# Redesigning a minibinder for D,D-heptose 1,7-bisphosphate phosphatase

The target is bacterial D,D-heptose 1,7-bisphosphate phosphatase.

Target sequence: MRRAVFLDRDGVLNSNIWNPATGAYESPLRPEQFELLPKVISALHLLQDDGYLLFLVSNQPNYAKGKATMRTLDAIHRRLETAMLEACISFAAYYYCLHHPLVTGDCFCRKPSPYFLLKARDLFALDLRQSWMIGDRQTDIECGLAAGARTIGIGALFPPAAEADHIAADLWQAAQIIVRDLNS

Starting minibinder: MRYEMRSAPMIEKNADGNYVVELSAARRRDDGGTWEPEPLSDEEADRKTFSDVEDAFDELERLLQ

Structure prediction before any mutation:
Amino acid sequence: MRRAVFLDRDGVLNSNIWNPATGAYESPLRPEQFELLPKVISALHLLQDDGYLLFLVSNQPNYAKGKATMRTLDAIHRRLETAMLEACISFAAYYYCLHHPLVTGDCFCRKPSPYFLLKARDLFALDLRQSWMIGDRQTDIECGLAAGARTIGIGALFPPAAEADHIAADLWQAAQIIVRDLNS
Amino acid sequence: MRYEMRSAPMIEKNADGNYVVELSAARRRDDGGTWEPEPLSDEEADRKTFSDVEDAFDELERLLQ
């Protein structure tokens, strides 16, 4: 069985954007706001070279909220994909949840639901107990734990989830924790 | 034990850069358990692959109506 790293997008791969209207750090609303965080490419190479499959798992409710069109979400995704291709980083799949509970009602895929992790498990024959979920929000950690994956919280901007297996300052540190883990 | 079942049209982007639109399903225990994938046959999922985001989006919107 194979091993995976499941990655949140915002706050892990790219910067969150301060939105003064809401008083919160949020996903980019336009493609020109998308910017990779420092050392992300190096971190992803370290994981890929150690034999991990890479997956994106991201809640993107701005479509449901009417704050973004699908064309805009695709444009932002294409900025990520171009950066990955140029750096020779290969993601096995990109999973986005476009729902929001207050707008579209219940869904089965929005984190903290582990749906996408379990779907990837089945499609790619993953051993989730040797796999990792990395995120900067409590819902990411809850998602990983619910799937039986190991967890790393990234977090200068948000308090780390109390239940995460590890806390890291950034994805580079998280990648080092993962590749040095004795159970890898 | 009884299960709550849900299905919905979903869109994914695969490693090849293509969009996949399909019917997806999940189940959980009716007491609020964890959502798990419910396997669908290929005929049930009616999986379609698109290279153009606008074509994939049109299919998704058609199914969400």

All structures and binding changes here are a computational model's predictions, not measurements.

## Round 1: Y19→T + W35→I

Y19→T + W35→I is predicted to be severely damaging compared with the starting design. Originally, binder Y19 hydrogen-bonds to target D74, and the loop residue W35 rests against target F108. The variant cannot be placed reliably on the target. Short, branched side chains may lack the reach of the two aromatics, though either substitution could be responsible. The starting design remains the incumbent.

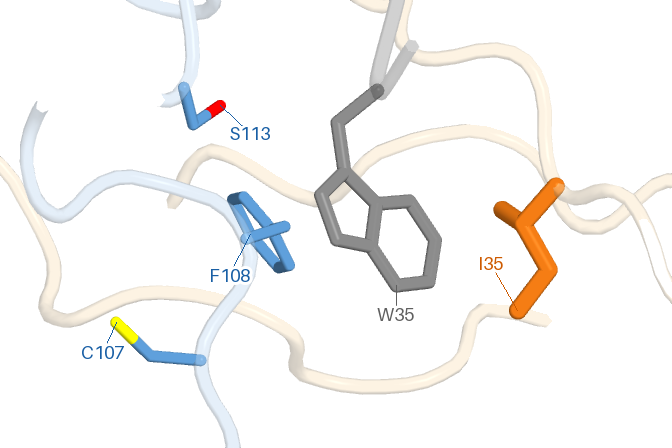
W35→I, overlaid on the earlier pose, with the old side chain gray, the new one orange, and target C107, F108 and S113 blue. Dashes in these pictures mark polar contacts in a single prediction; only those that persist from model to model count as bonds in the text.

## Round 2: A26→L + E61→L

Predicted affinity falls steeply with A26→L + E61→L. On the binder's second strand, A26 fits against target F108 and Y115, while E61 on its helix grazes target Y63. Leucine may be too bulky at position 26, but no dependable complex emerges to support that idea. Neither substitution is kept.

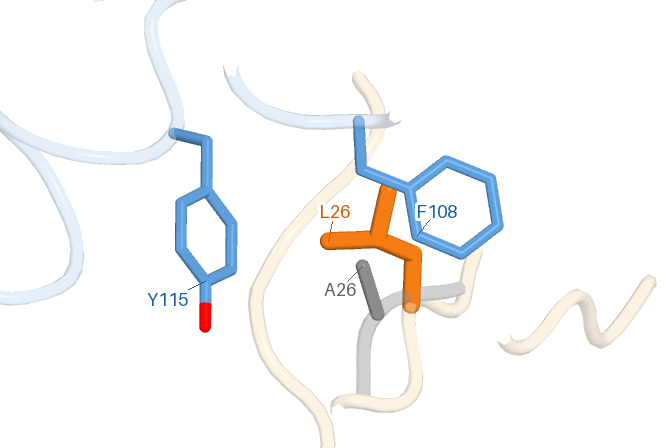
A26→L beside target F108 and Y115.

## Round 3: E36→N + L60→H

E36→N + L60→H is predicted to be highly damaging and is discarded. In the incumbent, E36 lies against target L118, and L60 just reaches target M70. One substitution shortens a side chain and removes its charge, and the other brings a polar ring near methionine. The variant's position is too uncertain to show which matters.

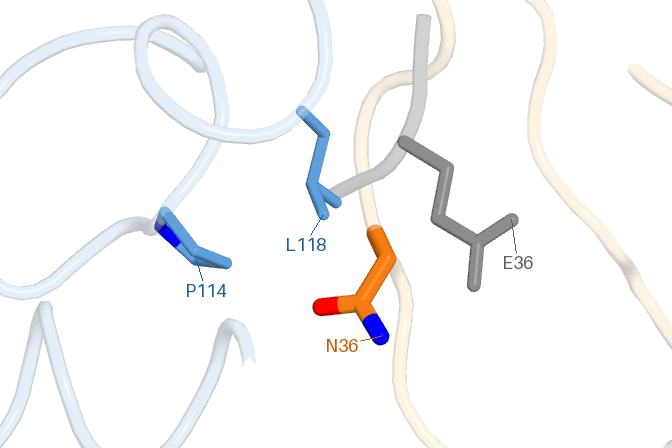
E36→N, overlaid on the earlier pose, near target P114 and L118.

## Round 4: A25→G

With A25→G alone, predicted affinity rises. The binder's alanine only skims target F108 and Y115, whereas glycine makes a backbone hydrogen bond to Y115. Removing the methyl group plausibly lets that tyrosine approach the second strand. New packing also appears elsewhere: binder K13, L60 and E61 meet target E81, L98 and Y63, respectively. This variant becomes the incumbent.

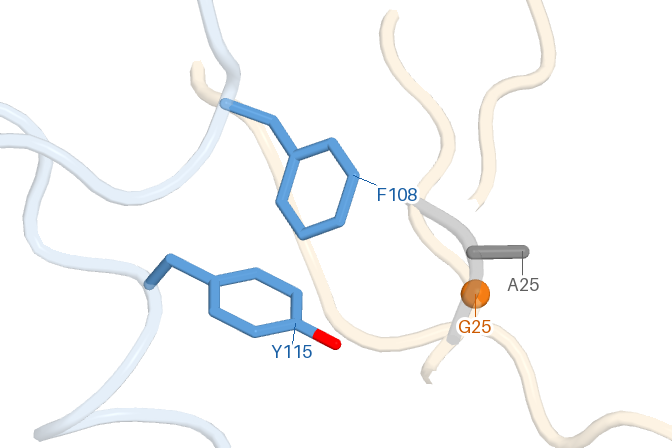
A25→G beside target F108 and Y115.

## Round 5: E36→N

E36→N on its own makes predicted affinity fall sharply. The binder's glutamate only brushes target Y115 and L118, and asparagine finds no lasting partner, a local loss that hardly explains the result. The binder also moves, however: its R6 loses a hydrogen bond to the backbone of target D106, and its M10 leaves target F108 and C109. E36 stays.

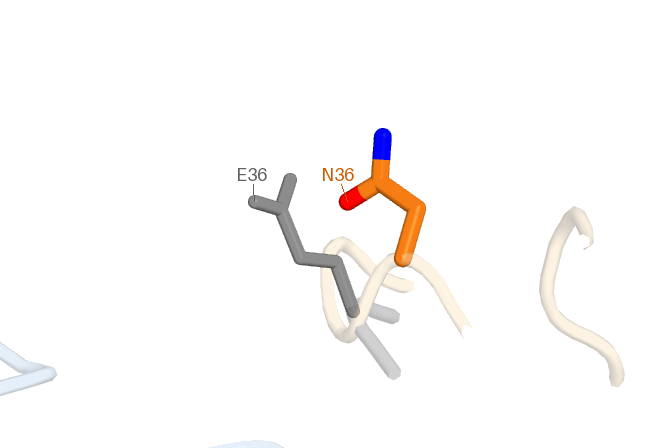
E36→N, with the old binder overlaid on the new pose and no target residue near enough to draw.

## Round 6: I11→F + L64→F

I11→F + L64→F is predicted to be advantageous. On the binder's first strand, I11 scarcely reaches target Y94, but F11 settles against target H77 and Y96. On the helix, L64 meets only target Y63, while F64 adds target A64, L98, H99 and T104. The broad rings appear to cover surface that the aliphatic side chains leave open. Their contributions cannot be separated, and both join the incumbent.

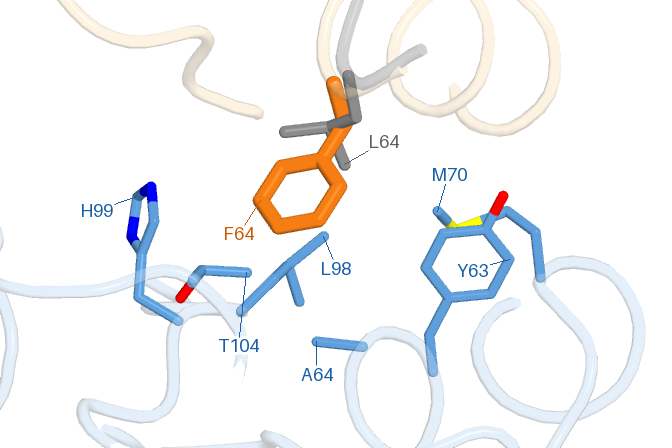
L64→F among target Y63, A64, M70, L98, H99 and T104.

## Round 7: R6→K + L60→D

R6→K + L60→D brings a large fall in predicted affinity. Binder K6 preserves arginine's contacts with target F108 and the D106 backbone, and adds a salt bridge to D106. Binder D60 gives up leucine's packing against target M70 and L98, and F11 also loses its partners. A carboxylate facing a hydrophobic patch seems the likelier cause, although it is not tested alone. The incumbent stands.

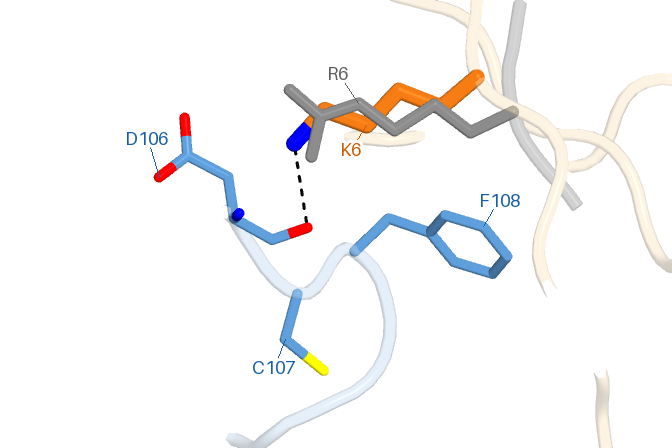
R6→K beside target D106, C107 and F108.

## Round 8: G25→A + E54→D

The pair G25→A + E54→D is predicted to be very damaging. Restoring the binder's alanine removes the backbone hydrogen bond to target Y115, consistent with round 4. On the helix, E54 forms a salt bridge with target R78 while close to the like-charged D74, and the shorter aspartate pairs with target R71 instead. Either substitution may contribute, and both are dropped.

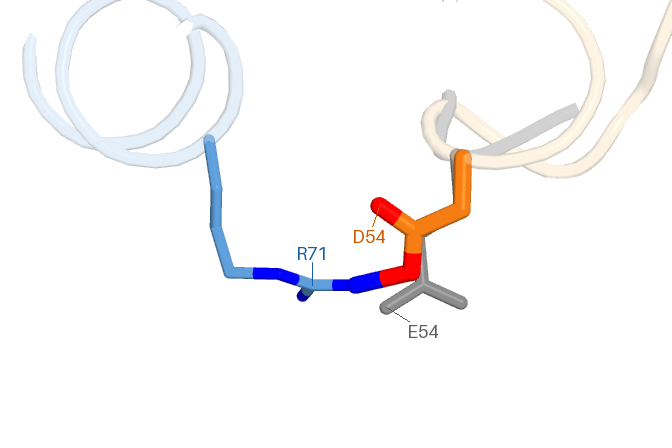
E54→D near target R71, with the old binder overlaid on the new pose.

## Round 9: K13→Y

K13→Y is predicted to be tolerated, with essentially no change. The binder's lysine forms a salt bridge with target E81 and touches Y94. Tyrosine instead hydrogen-bonds to target D74 and lies against L73, H77, R78 and Y96. Meanwhile, binder F11 loses H77 and Y96, suggesting that the two rings compete for one surface. The incumbent is retained.

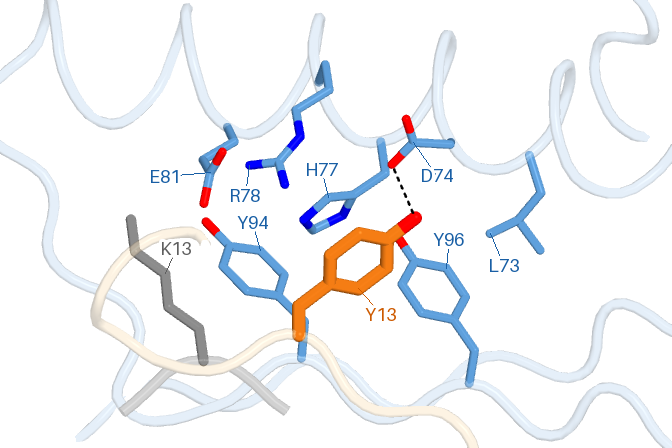
K13→Y among target L73, D74, H77, R78, E81, Y94 and Y96.

## Round 10: R6→H + M10→Y

After R6→H + M10→Y, predicted affinity falls a long way. Binder H6 still touches target F108 but loses the hydrogen bond to the D106 backbone. Binder M10 nestles among target F108, C109 and F116, whereas tyrosine turns to Y95 and K119, and the salt bridge from binder E12 to K119 disappears. Long, flexible side chains may suit these positions better than rings. Both originals stay.

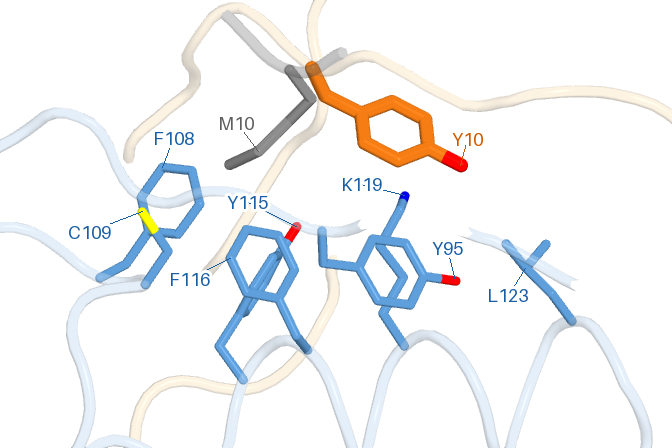
M10→Y with nearby target residues including Y95, F108, C109, F116 and K119.

## Round 11: S24→D + L60→I

S24→D + L60→I is predicted to be damaging and is not carried forward. Binder S24 hydrogen-bonds to target K119, but aspartate, despite its complementary charge, merely grazes target F108. Binder I60 keeps leucine's partners, target M70 and L98. The binder also repositions, taking its R6 and A8 off target F108, which may account for part of the loss.

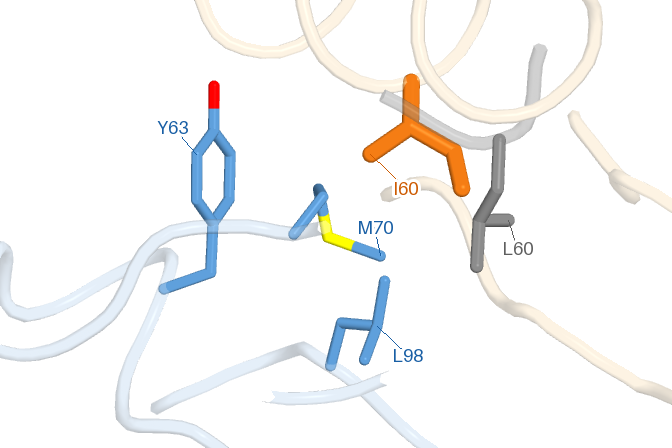
L60→I beside target Y63, M70 and L98.

## Round 12: K13→Q + Q65→R

Predicted affinity rises with K13→Q + Q65→R. Binder Q13 trades the salt bridge to target E81 for hydrogen bonds to both H77 and E81, while still touching Y94. An amide can donate and accept hydrogen bonds, which may suit this mixed site. At the binder's C-terminus, R65 hydrogen-bonds to target Y63 just as glutamine does. Neither substitution is isolated, and both enter the incumbent, even though binder L60 loses target M70.

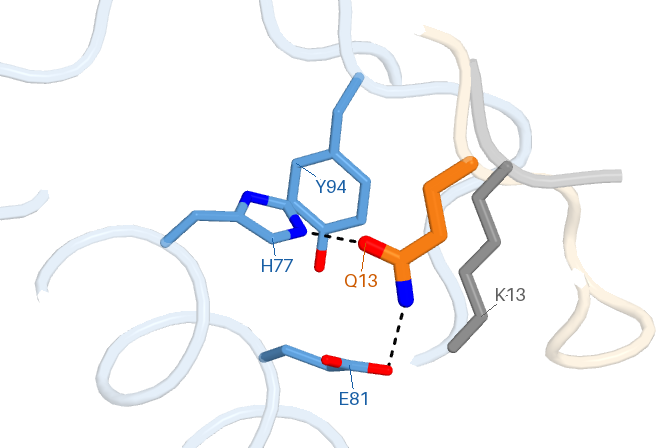
K13→Q beside target H77, E81 and Y94.

## Round 13: A15→E + P37→I

A15→E + P37→I is predicted to be strongly damaging. Binder A15 has no consistent partner, while P37 sits against target Y115, L118 and K119. Proline's rigid ring may hold that loop in shape, but the variant yields no trustworthy arrangement to inspect. The incumbent is unchanged.

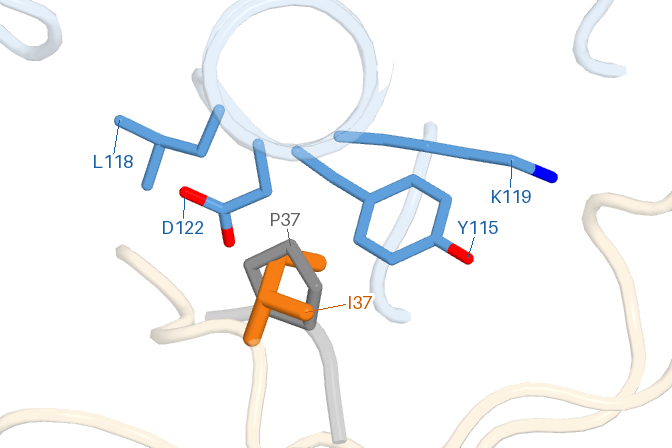
P37→I near target Y115, L118, K119 and D122.

## Round 14: E36→G + F64→Y

With E36→G + F64→Y, predicted affinity falls heavily. Binder Y64 retains only a faint touch on target T104 from phenylalanine's broad contact, and G36 exchanges light contact with target Y115 and L118 for F108. The binder shifts, gaining backbone hydrogen bonds to target A92, Y94 and Y96 that apparently fail to compensate. The added hydroxyl may fit poorly, or glycine may loosen the loop. Neither is adopted.

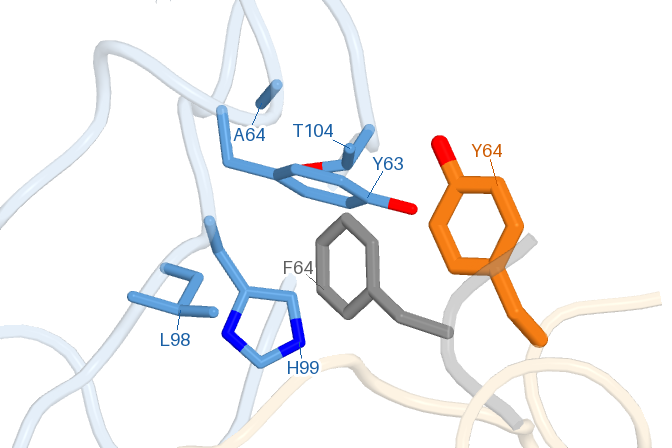
F64→Y among target Y63, A64, L98, H99 and T104.

## Round 15: W35→R

The single substitution W35→R is predicted to be severely damaging. The binder's tryptophan leans on target F108, and with arginine no convincing complex forms. Together with round 1, this suggests that the position favors a large aromatic face. The incumbent keeps W35.

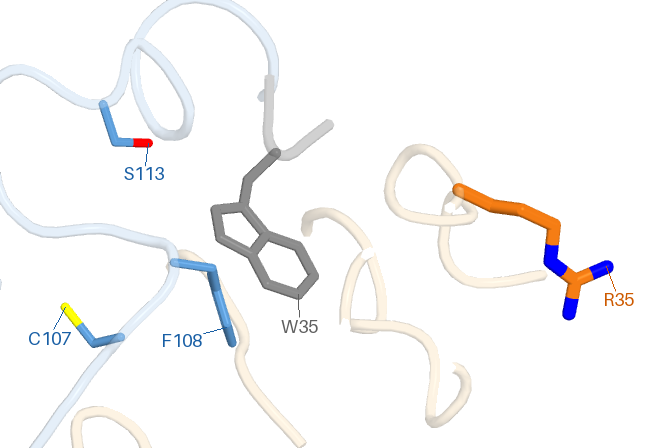
W35→R, overlaid on the earlier pose, near target C107, F108 and S113.

## What this target wants from a binder

The best design is the round 12 incumbent, carrying I11→F + K13→Q + A25→G + L64→F + Q65→R. Its predicted affinity is far above the starting design's, and its interface is modelled with confidence.

Final sequence: MRYEMRSAPMFEQNADGNYVVELSGARRRDDGGTWEPEPLSDEEADRKTFSDVEDAFDELERLFR

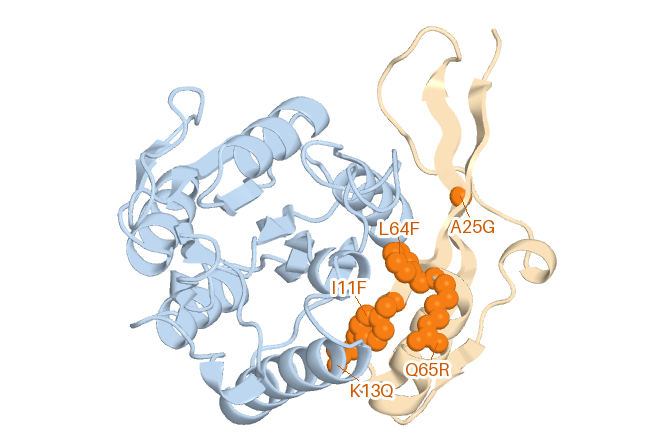
The final complex, with the target pale blue, the binder pale orange and the substituted side chains as orange spheres.

Around target F108 and Y115, the predictions favor close packing by binder M10, W35 and P37, small residues at 25 and 26, and a long basic side chain at 6 that reaches target D106. Single substitutions give the clearest support to G25, W35 and E36, although E36's contacts do not explain its importance.

Elsewhere, they favor phenylalanine at binder 11 against target H77 and Y96, phenylalanine at 64 beside target Y63 and H99, and a hydrophobic residue at 60 facing target L98. Polar contacts complete the interface: binder Q13 bridges target H77 and E81, while binder E12, E22 and S24 engage target K119.

The predictions argue against replacing W35 or E36. More tentatively, since the evidence comes from pairs, they disfavor bulk at 26, charge at 60, tyrosine at 10 or 64, and losing the proline at 37. New contacts offer little predicted benefit when they displace ones the binder already makes.